# Side-chain preferences of a nanobody designed against a TfoX/Sxy family protein

The target is a TfoX/Sxy family protein from Bacteroidota.

Target sequence: MAYDELLADRLRDALNTRKTEYREMKMMGGLCFMVDDKMCIGIVKESLMARIDPEEEDDLLSKEGSKPMDFTGRPMKGYLFIESEGVDMDEDLDFWVEKCLDFNPKAKSSKKK

Starting nanobody, numbered sequentially along the chain: EVQLVESGGGLVQPGGSLRLSCAASGFTFSDYAMYWVRQAPGKGLEWVATIYLNENNIYYVDSVKGRFTISRDNAKKSLYLQMNSLRAEDTAVYYCARGRKDGGPFYDIEEAIDYRGQGTLVTVSS

Co-folded model of the target and the binder:
């Protein structure tokens, strides 16, 4: 399987509790949660894929389980993988969900002209 | 001038196989992620497979996993798609596509690619 379905259910619950409008998109071996037609948060295998403010990236990399997202062969500024130990507790997951939602209005849409 | 030229399409019966090829020119092939995408009649563009700069980073859409194999040969500047156990729903025009160098919106195939070829038609019919 391309992503952890239990983590996906936890993400659905977290977004639904916040009454966030989202749609799911399967892409490149993972699951993306699109908010305002922009990638917000996702899952690849057992790792959370977090889109965060690039200016906060260095601070957020100090958090447990946080790793740079470089699976394309290049570093991707503003994107982090959070390994399972970094989202083990619901409070840890909530932290990342809120960081991603806080950044989302500032995020560039891939479809903007 | 960037060029991507697909070949190997054709008519095949269900359960058959085809091997698609794509010859690339006009850019440093090894520097780019490469994609196969397809478009069935009356449908939008569908992502099929991705191979990144590191040949070990390969991804497929679920409907083709275990049946299709993407590969690349950087020395020959070529991209391939081995298609086995073909089904009627695989009928489409298949395009070789180049990913944006900046790593762009990897999650949105229509925005992740910056060039695609003319396509090669694959028809799976009895």
């Amino acid at each position: 399987m391309a992503y952890d379905e239990l983590l996906a259910d936890r993400l659905r619950d977290a977004l639904n509790t916040r009454k966030t409008e989202y749609r799911e998109m399967k892409m490149m071996g993972g699951l993306c949660f699109m908010v305002d037609d922009k990638m917000c948060i996702g899952i690849v295998k057992e790792s959370l894929m977090a889109r965060i403010d690039p200016e906060e990236e260095d601070d957020l990399l100090s958090k447990e389980g946080s790793k740079p997202m470089d699976f394309t062969g290049r570093p991707m500024k503003g994107y982090l993988f959070i390994e399972s130990e970094g989202v083990d507790m619901d409070e840890d997951l909530d932290f990342w969900v809120e960081k991603c939602l806080d950044f989302n209005p500032k995020a560039k849409s891939s479809k903007k002209k | 001038e960037v060029q991507l030229v697909e070949s190997g399409g054709g008519l095949v019966q269900p359960g058959g196989s085809l091997r698609l090829s794509c010859a690339a020119s006009g850019f440093t092939f090894s520097d780019y992620a490469m994609y196969w995408v397809r478009q069935a009649p009356g449908k939008g563009l569908e992502w099929v497979a991705t191979i990144y700069l590191n040949e070990n980073n390969i991804y497929y859409v679920d409907s083709v996993k275990g049946r299709f194999t993407i590969s690349r040969d950087n020395a020959k500047k070529s991209l391939y798609l081995q298609m086995n156990s073909l089904r009627a729903e695989d009928t489409a025009v298949y395009y070789c596509a180049r990913g944006r160098k900046d790593g762009g919106p990897f999650y949105d195939i229509e925005e992740a690619i910056d060039y695609r070829g003319q396509g090669t038609l694959v028809t799976v019919s009895s």

All structures and changes in binding described here are computational predictions rather than measurements.

## 1. F106E

After F106E in the binder's CDR3, the predicted affinity for the target is lower. F106 rests among the target's M49, M69, F71, M76 and Y79, whereas the glutamate variant cannot be placed with confidence. Methionines and aromatic rings suit a phenyl group, and they probably offer little compensation for removing a carboxylate from water. The starting design is kept.

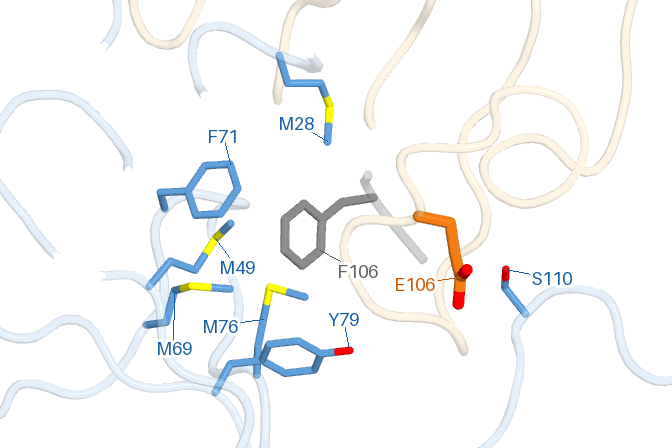
F106E laid onto the earlier pose near target M49, M69, F71, M76 and Y79, with the old side chain gray, the new one orange and target residues blue. Only one of the repeated predictions is pictured each time, with dashes for its possible hydrogen bonds; the description keeps to bonds found in a majority of the models.

## 2. Y52N

Y52N, in CDR2, is predicted to leave the nanobody better able to bind. The tyrosine lies against the target's loop residues F71 and T72, while the asparagine meets T72 and G73. Binder N57 loses its hydrogen bond to the backbone of target F71, but binder A33 and W47 reach target T72 and G29, respectively, and binder I58 gains a backbone hydrogen bond to target K45. The smaller side chain may let neighbouring residues settle closer to the target. Y52N is carried forward.

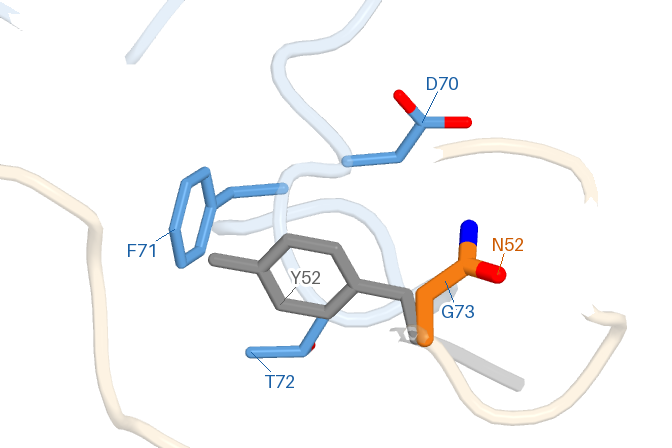
Y52N beside target F71, T72 and G73, with the old binder laid onto the new pose.

## 3. D31Y

The expected effect of D31Y, in CDR1, is that binding gets neither stronger nor weaker. The aspartate only grazes target R74. With tyrosine, this position makes a backbone hydrogen bond to R74, but binder K101 loses contact with the same arginine. The gain and loss may cancel, and the mutation is not retained.

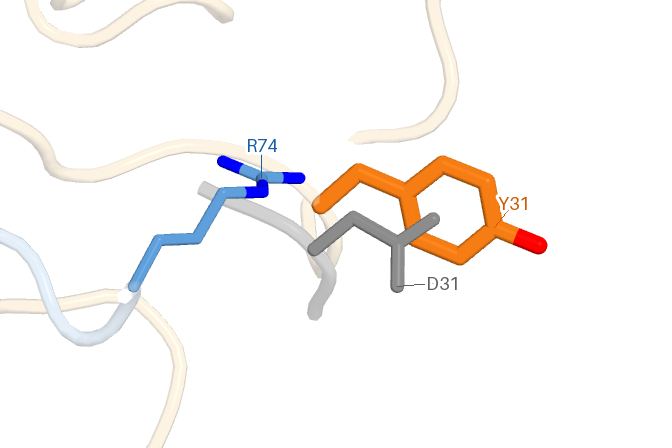
D31Y next to target R74.

## 4. N52F

For the N52F variant, we would expect weaker binding than for the best design so far. The phenylalanine contacts target M28, F71 and T72 in place of T72 and G73, and the pose shifts. Binder T50 and L53 gain contacts and N57 recovers its hydrogen bond, but the interactions that binder A33, W47 and I58 acquired with asparagine disappear. In this setting, an aromatic ring seems to impose a less favourable fit, so N52 stays.

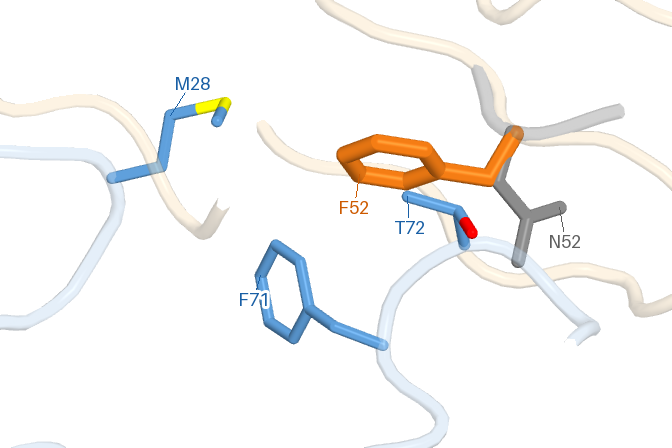
N52F near target M28, F71 and T72, with the old binder laid onto the new pose.

## 5. D102K

The predicted binding outlook for D102K, in CDR3, is positive. Both side chains make only glancing contact with target M76. Elsewhere, binder P105 gains target M49, while binder Y107 loses target M39 and S110. These contacts do not clearly explain the improvement, although reversing the charge could alter the loop's shape or electrostatics. D102K joins Y52N in the best design so far.

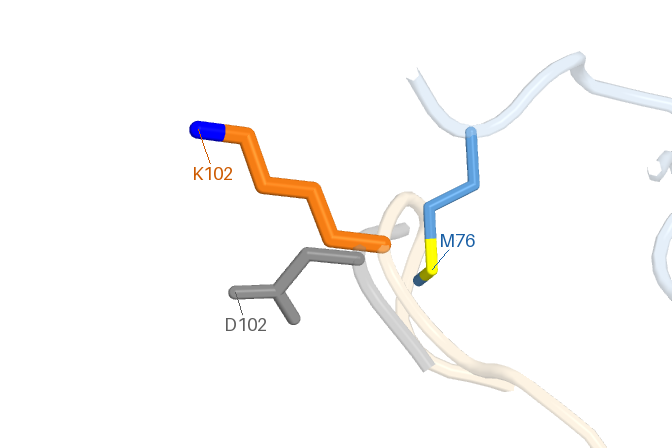
D102K beside target M76.

## 6. F106Y

F106Y is predicted to make the nanobody bind worse. In the best design so far, F106 nestles against target M27, M49, M76 and Y79. The tyrosine instead makes a main-chain hydrogen bond with target M28, while binder P105 loses its own bond to M28 and its contact with target V44. The added hydroxyl is plausibly hard to accommodate in this largely nonpolar patch, and phenylalanine is retained.

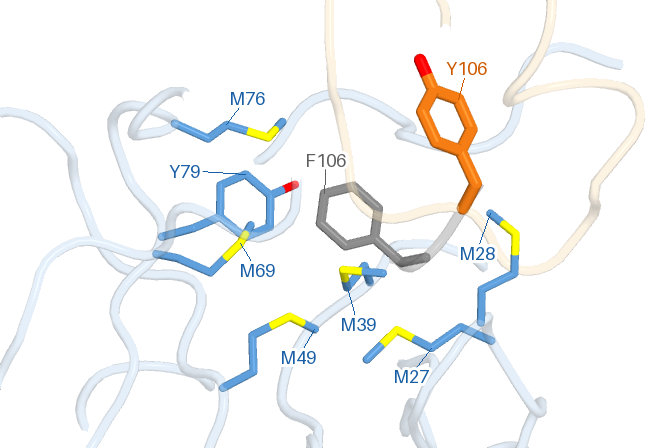
F106Y among target M27, M28, M49, M76 and Y79.

## 7. G104L

After G104L, in CDR3, the computed affinity is about the same. Glycine only brushes target M69, F71 and M76, whereas leucine fits against M27, M39, M49 and F71. The pose shifts, bringing binder L53, N57 and Y59 into new interactions but separating binder D31, A33 and Y35 from target R74, T72 and M28, respectively. Leucine suits the methionine-rich surface, yet the rearrangement may cost as much as it gains. The best design so far is unchanged.

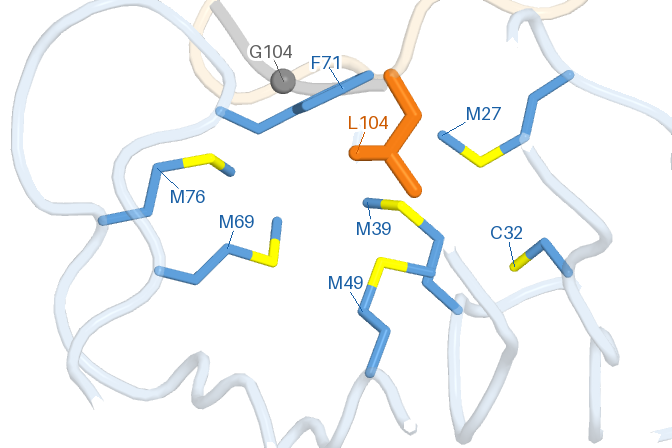
G104L near target M27, M39, M49 and F71.

## 8. N52F+F106Y

N52F+F106Y is predicted to leave the nanobody far less able to bind. Beforehand, binder N52 touches target T72 and G73, and binder F106 occupies the patch around target M49 and Y79. Afterwards, no reliable arrangement of the complex emerges. Each mutation is unfavourable in its earlier single test, so their penalties may accumulate. The pair is not adopted.

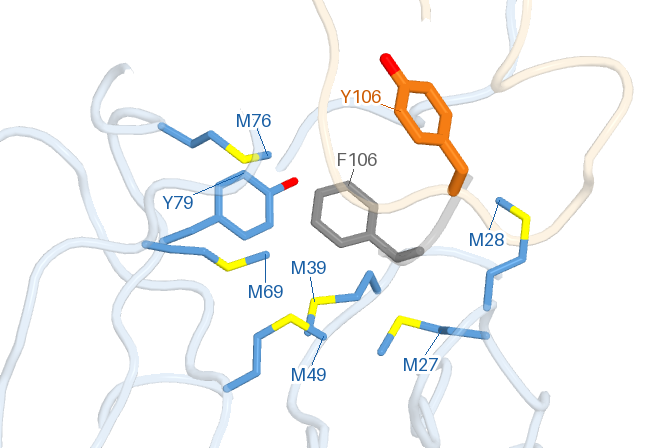
F106Y in the double variant, with target M27, M49, M76 and Y79.

## 9. D31Y

The expected effect of D31Y, now in a binder carrying K102, is that binding gets much weaker. Position 31 keeps its backbone hydrogen bond to target R74, so the local contact does not explain the loss. The differences lie in CDR3: binder Y107 gains target M34 and M39, but binder P105 loses its main-chain bond with target M28 and its contacts with V44 and F71. Comparison with design 3 suggests that the tolerance for this mutation depends on the rest of the binder. D31 stays.

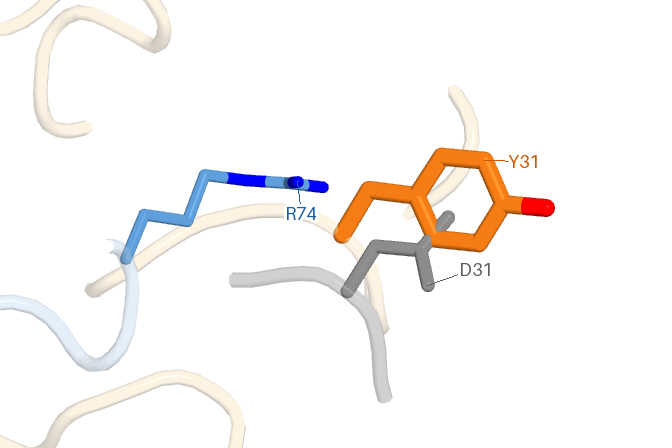
D31Y alongside target R74.

## 10. Y59Q

For the Y59Q variant, we would expect far weaker binding than for the best design so far. This CDR2 tyrosine lies against target V44, K45 and F71, and with glutamine the binder's placement becomes uncertain. A broad ring can cover valine, phenylalanine and the aliphatic stem of lysine, which a flexible polar amide probably does less well. Y59 is kept.

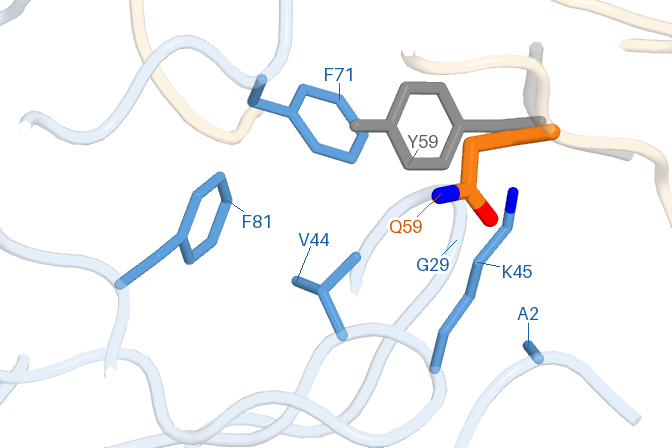
Y59Q near target V44, K45 and F71.

## 11. R100K+F106Y

The predicted binding outlook for R100K+F106Y, both in CDR3, is strongly negative. R100 has marginal contact with target T72, and lysine finds no lasting partner. Y106 gives up the phenylalanine's hydrophobic seat and merely skims target M27 and M28, while binder P105 again loses its bond to M28. The decline exceeds that of F106Y alone, suggesting that R100K adds a cost in this combination, though its sparse contacts do not show why. Neither mutation is kept.

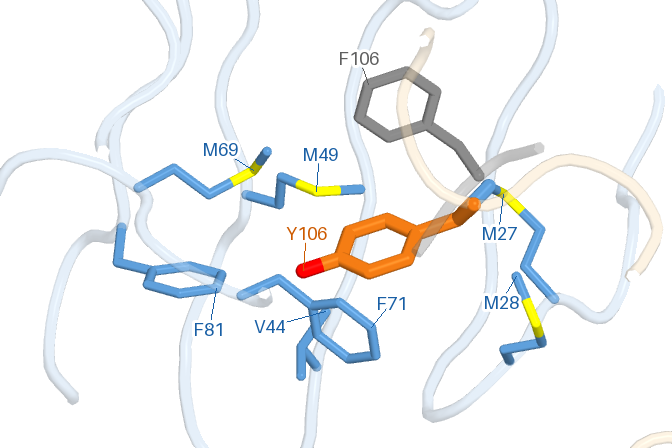
F106Y in the double variant, near target M27, M28, V44, M49 and F71.

## 12. L53Q

L53Q, in CDR2, is predicted to make the nanobody bind far worse. L53 forms a main-chain hydrogen bond with target T72 and leans on G73 and R74, while the variant yields no dependable pose. Glutamine has the same backbone groups, so the leucine side chain may be what holds them in position against the target loop. L53 is retained.

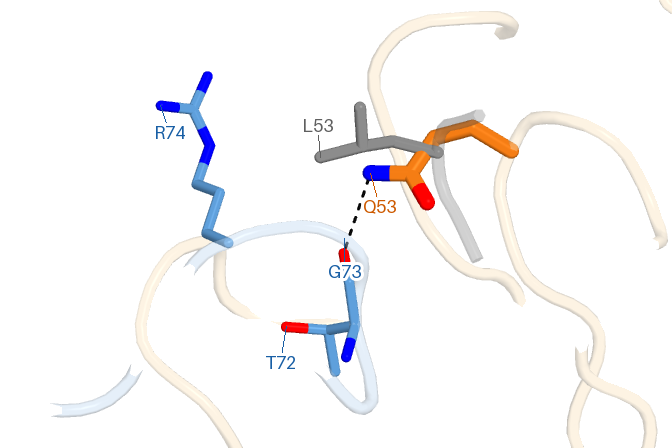
L53Q beside target T72, G73 and R74.

## 13. F106V+Y107V

After F106V+Y107V, the modelled affinity is much lower. The close fit of F106 against target M27, M49, M76 and Y79 gives way to faint contacts with M27, M28 and M39. V107 does settle against target M25 and M27, where the tyrosine had only light contacts, but binder P105 loses its bond to target M28. Valine may be too short to replace the ring at 106, although the two effects cannot be separated here. Both aromatic residues stay.

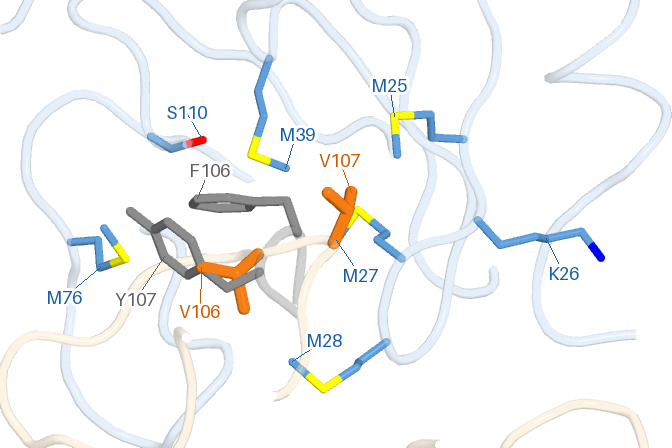
F106V+Y107V near target M25, M27, M28, M39 and M76.

## 14. N52F+G104L

N52F+G104L is predicted to leave the nanobody better able to bind. Position 52 keeps target T72 and loses G73, while leucine replaces the glycine's slight contacts with packing against target M27, C32, M39 and M49. The pose shifts: binder T50 and Y59 meet target M28, and binder L53 gains contact with target T72. Binder D31 loses its bond to target R74, and binder A33 and T50 leave target T72 and F71, respectively.

Alone, G104L is neutral, and N52F is unfavourable in a binder lacking K102. Each shifts the pose with some of the same contact changes, so together they may support an arrangement that neither exploits alone. Both are carried forward.

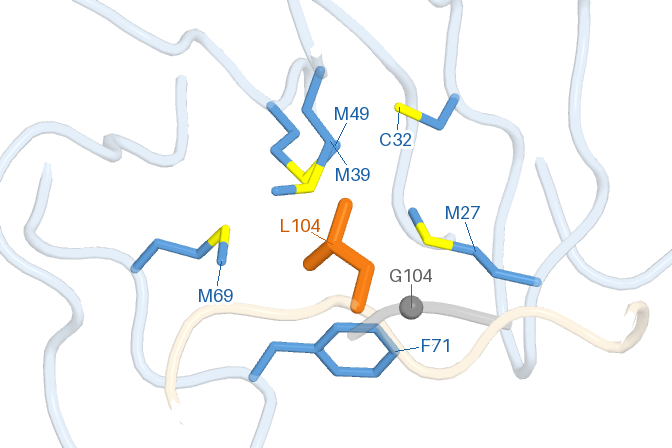
G104L in the double variant among target M27, C32, M39 and M49, with the old binder laid onto the new pose.

## 15. R100K

The expected effect of R100K is that binding stays about the same. R100 now rests against target K111, which the shorter lysine scarcely reaches. Binder E111 loses its salt bridge to that residue and binder F106 loses target M27, while binder L104 gains target M76. These changes appear to be either minor or balanced, and R100 is kept.

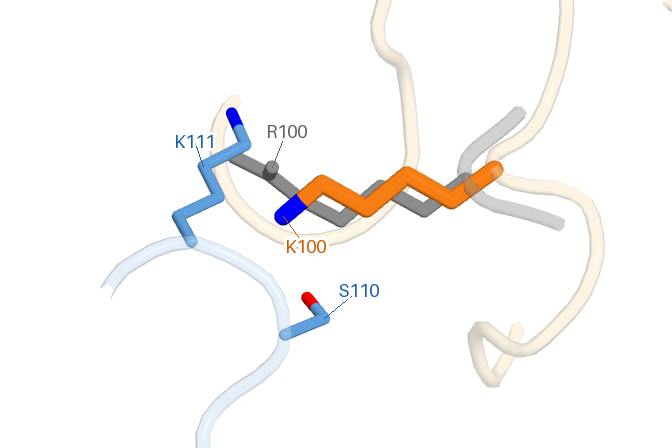
R100K beside target S110 and K111.

## 16. D31K+F52E

For the D31K+F52E variant, we would expect far weaker binding than for the best design so far. D31 lightly touches target R74 and F52 sits against target T72, but the double variant has no trustworthy placement. Lysine could be repelled by R74, and glutamate could be poorly solvated against the target loop. Neither mutation is tested alone, so the cause remains open, and both are discarded.

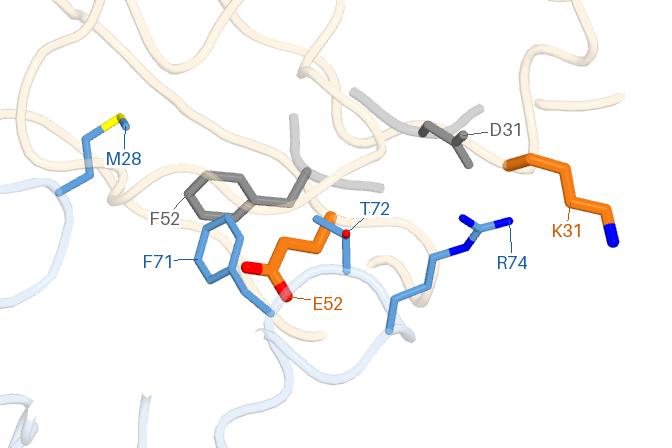
D31K+F52E with target M28, F71, T72 and R74.

## The final design and what the target favours

The best design overall is design 14, which differs from the start by Y52F+D102K+G104L. It is predicted to bind far better than the starting nanobody, with moderate confidence in the modelled interface.

Final sequence: EVQLVESGGGLVQPGGSLRLSCAASGFTFSDYAMYWVRQAPGKGLEWVATIFLNENNIYYVDSVKGRFTISRDNAKKSLYLQMNSLRAEDTAVYYCARGRKKGLPFYDIEEAIDYRGQGTLVTVSS

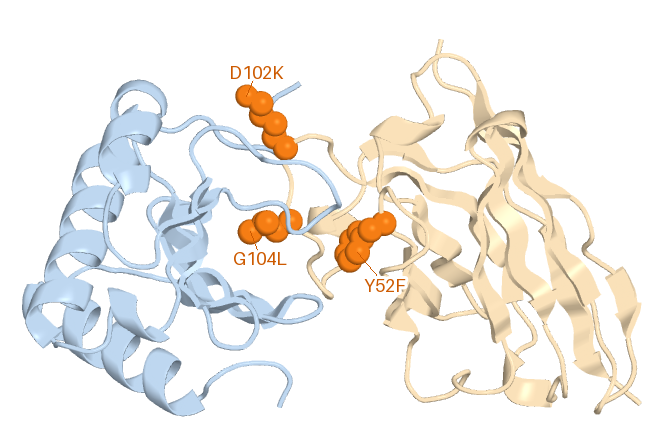
The final complex, with the target pale blue, the binder pale orange and the side chains of Y52F+D102K+G104L as orange spheres.

The predictions favour a hydrophobic CDR3 against the target's methionine-rich strands. Binder L104 and F106 together cover target M25, M27, C32, M39 and M49, while binder P105 and Y107 form main-chain hydrogen bonds with target M28 and K26, respectively. Phenylalanine is preferred at 106, where every design carrying glutamate, tyrosine or valine fares worse. Lysine is favoured over aspartate at 102 without a clear contact explanation, and binder R100 and E111 meet target K111, with lysine tolerated at 100 in the final setting.

In CDR2, the predictions favour leucine at 53 against the target's T72 to R74 loop and tyrosine at 59, which joins binder W47 and T50 around target M28. Glutamine at 53 or 59 is best avoided, as is D31K+F52E, and aspartate remains the safer choice at 31. The preference at 52 depends on CDR3: asparagine does better in the comparisons with glycine at 104, whereas phenylalanine does better with leucine there, so these two positions are best chosen together.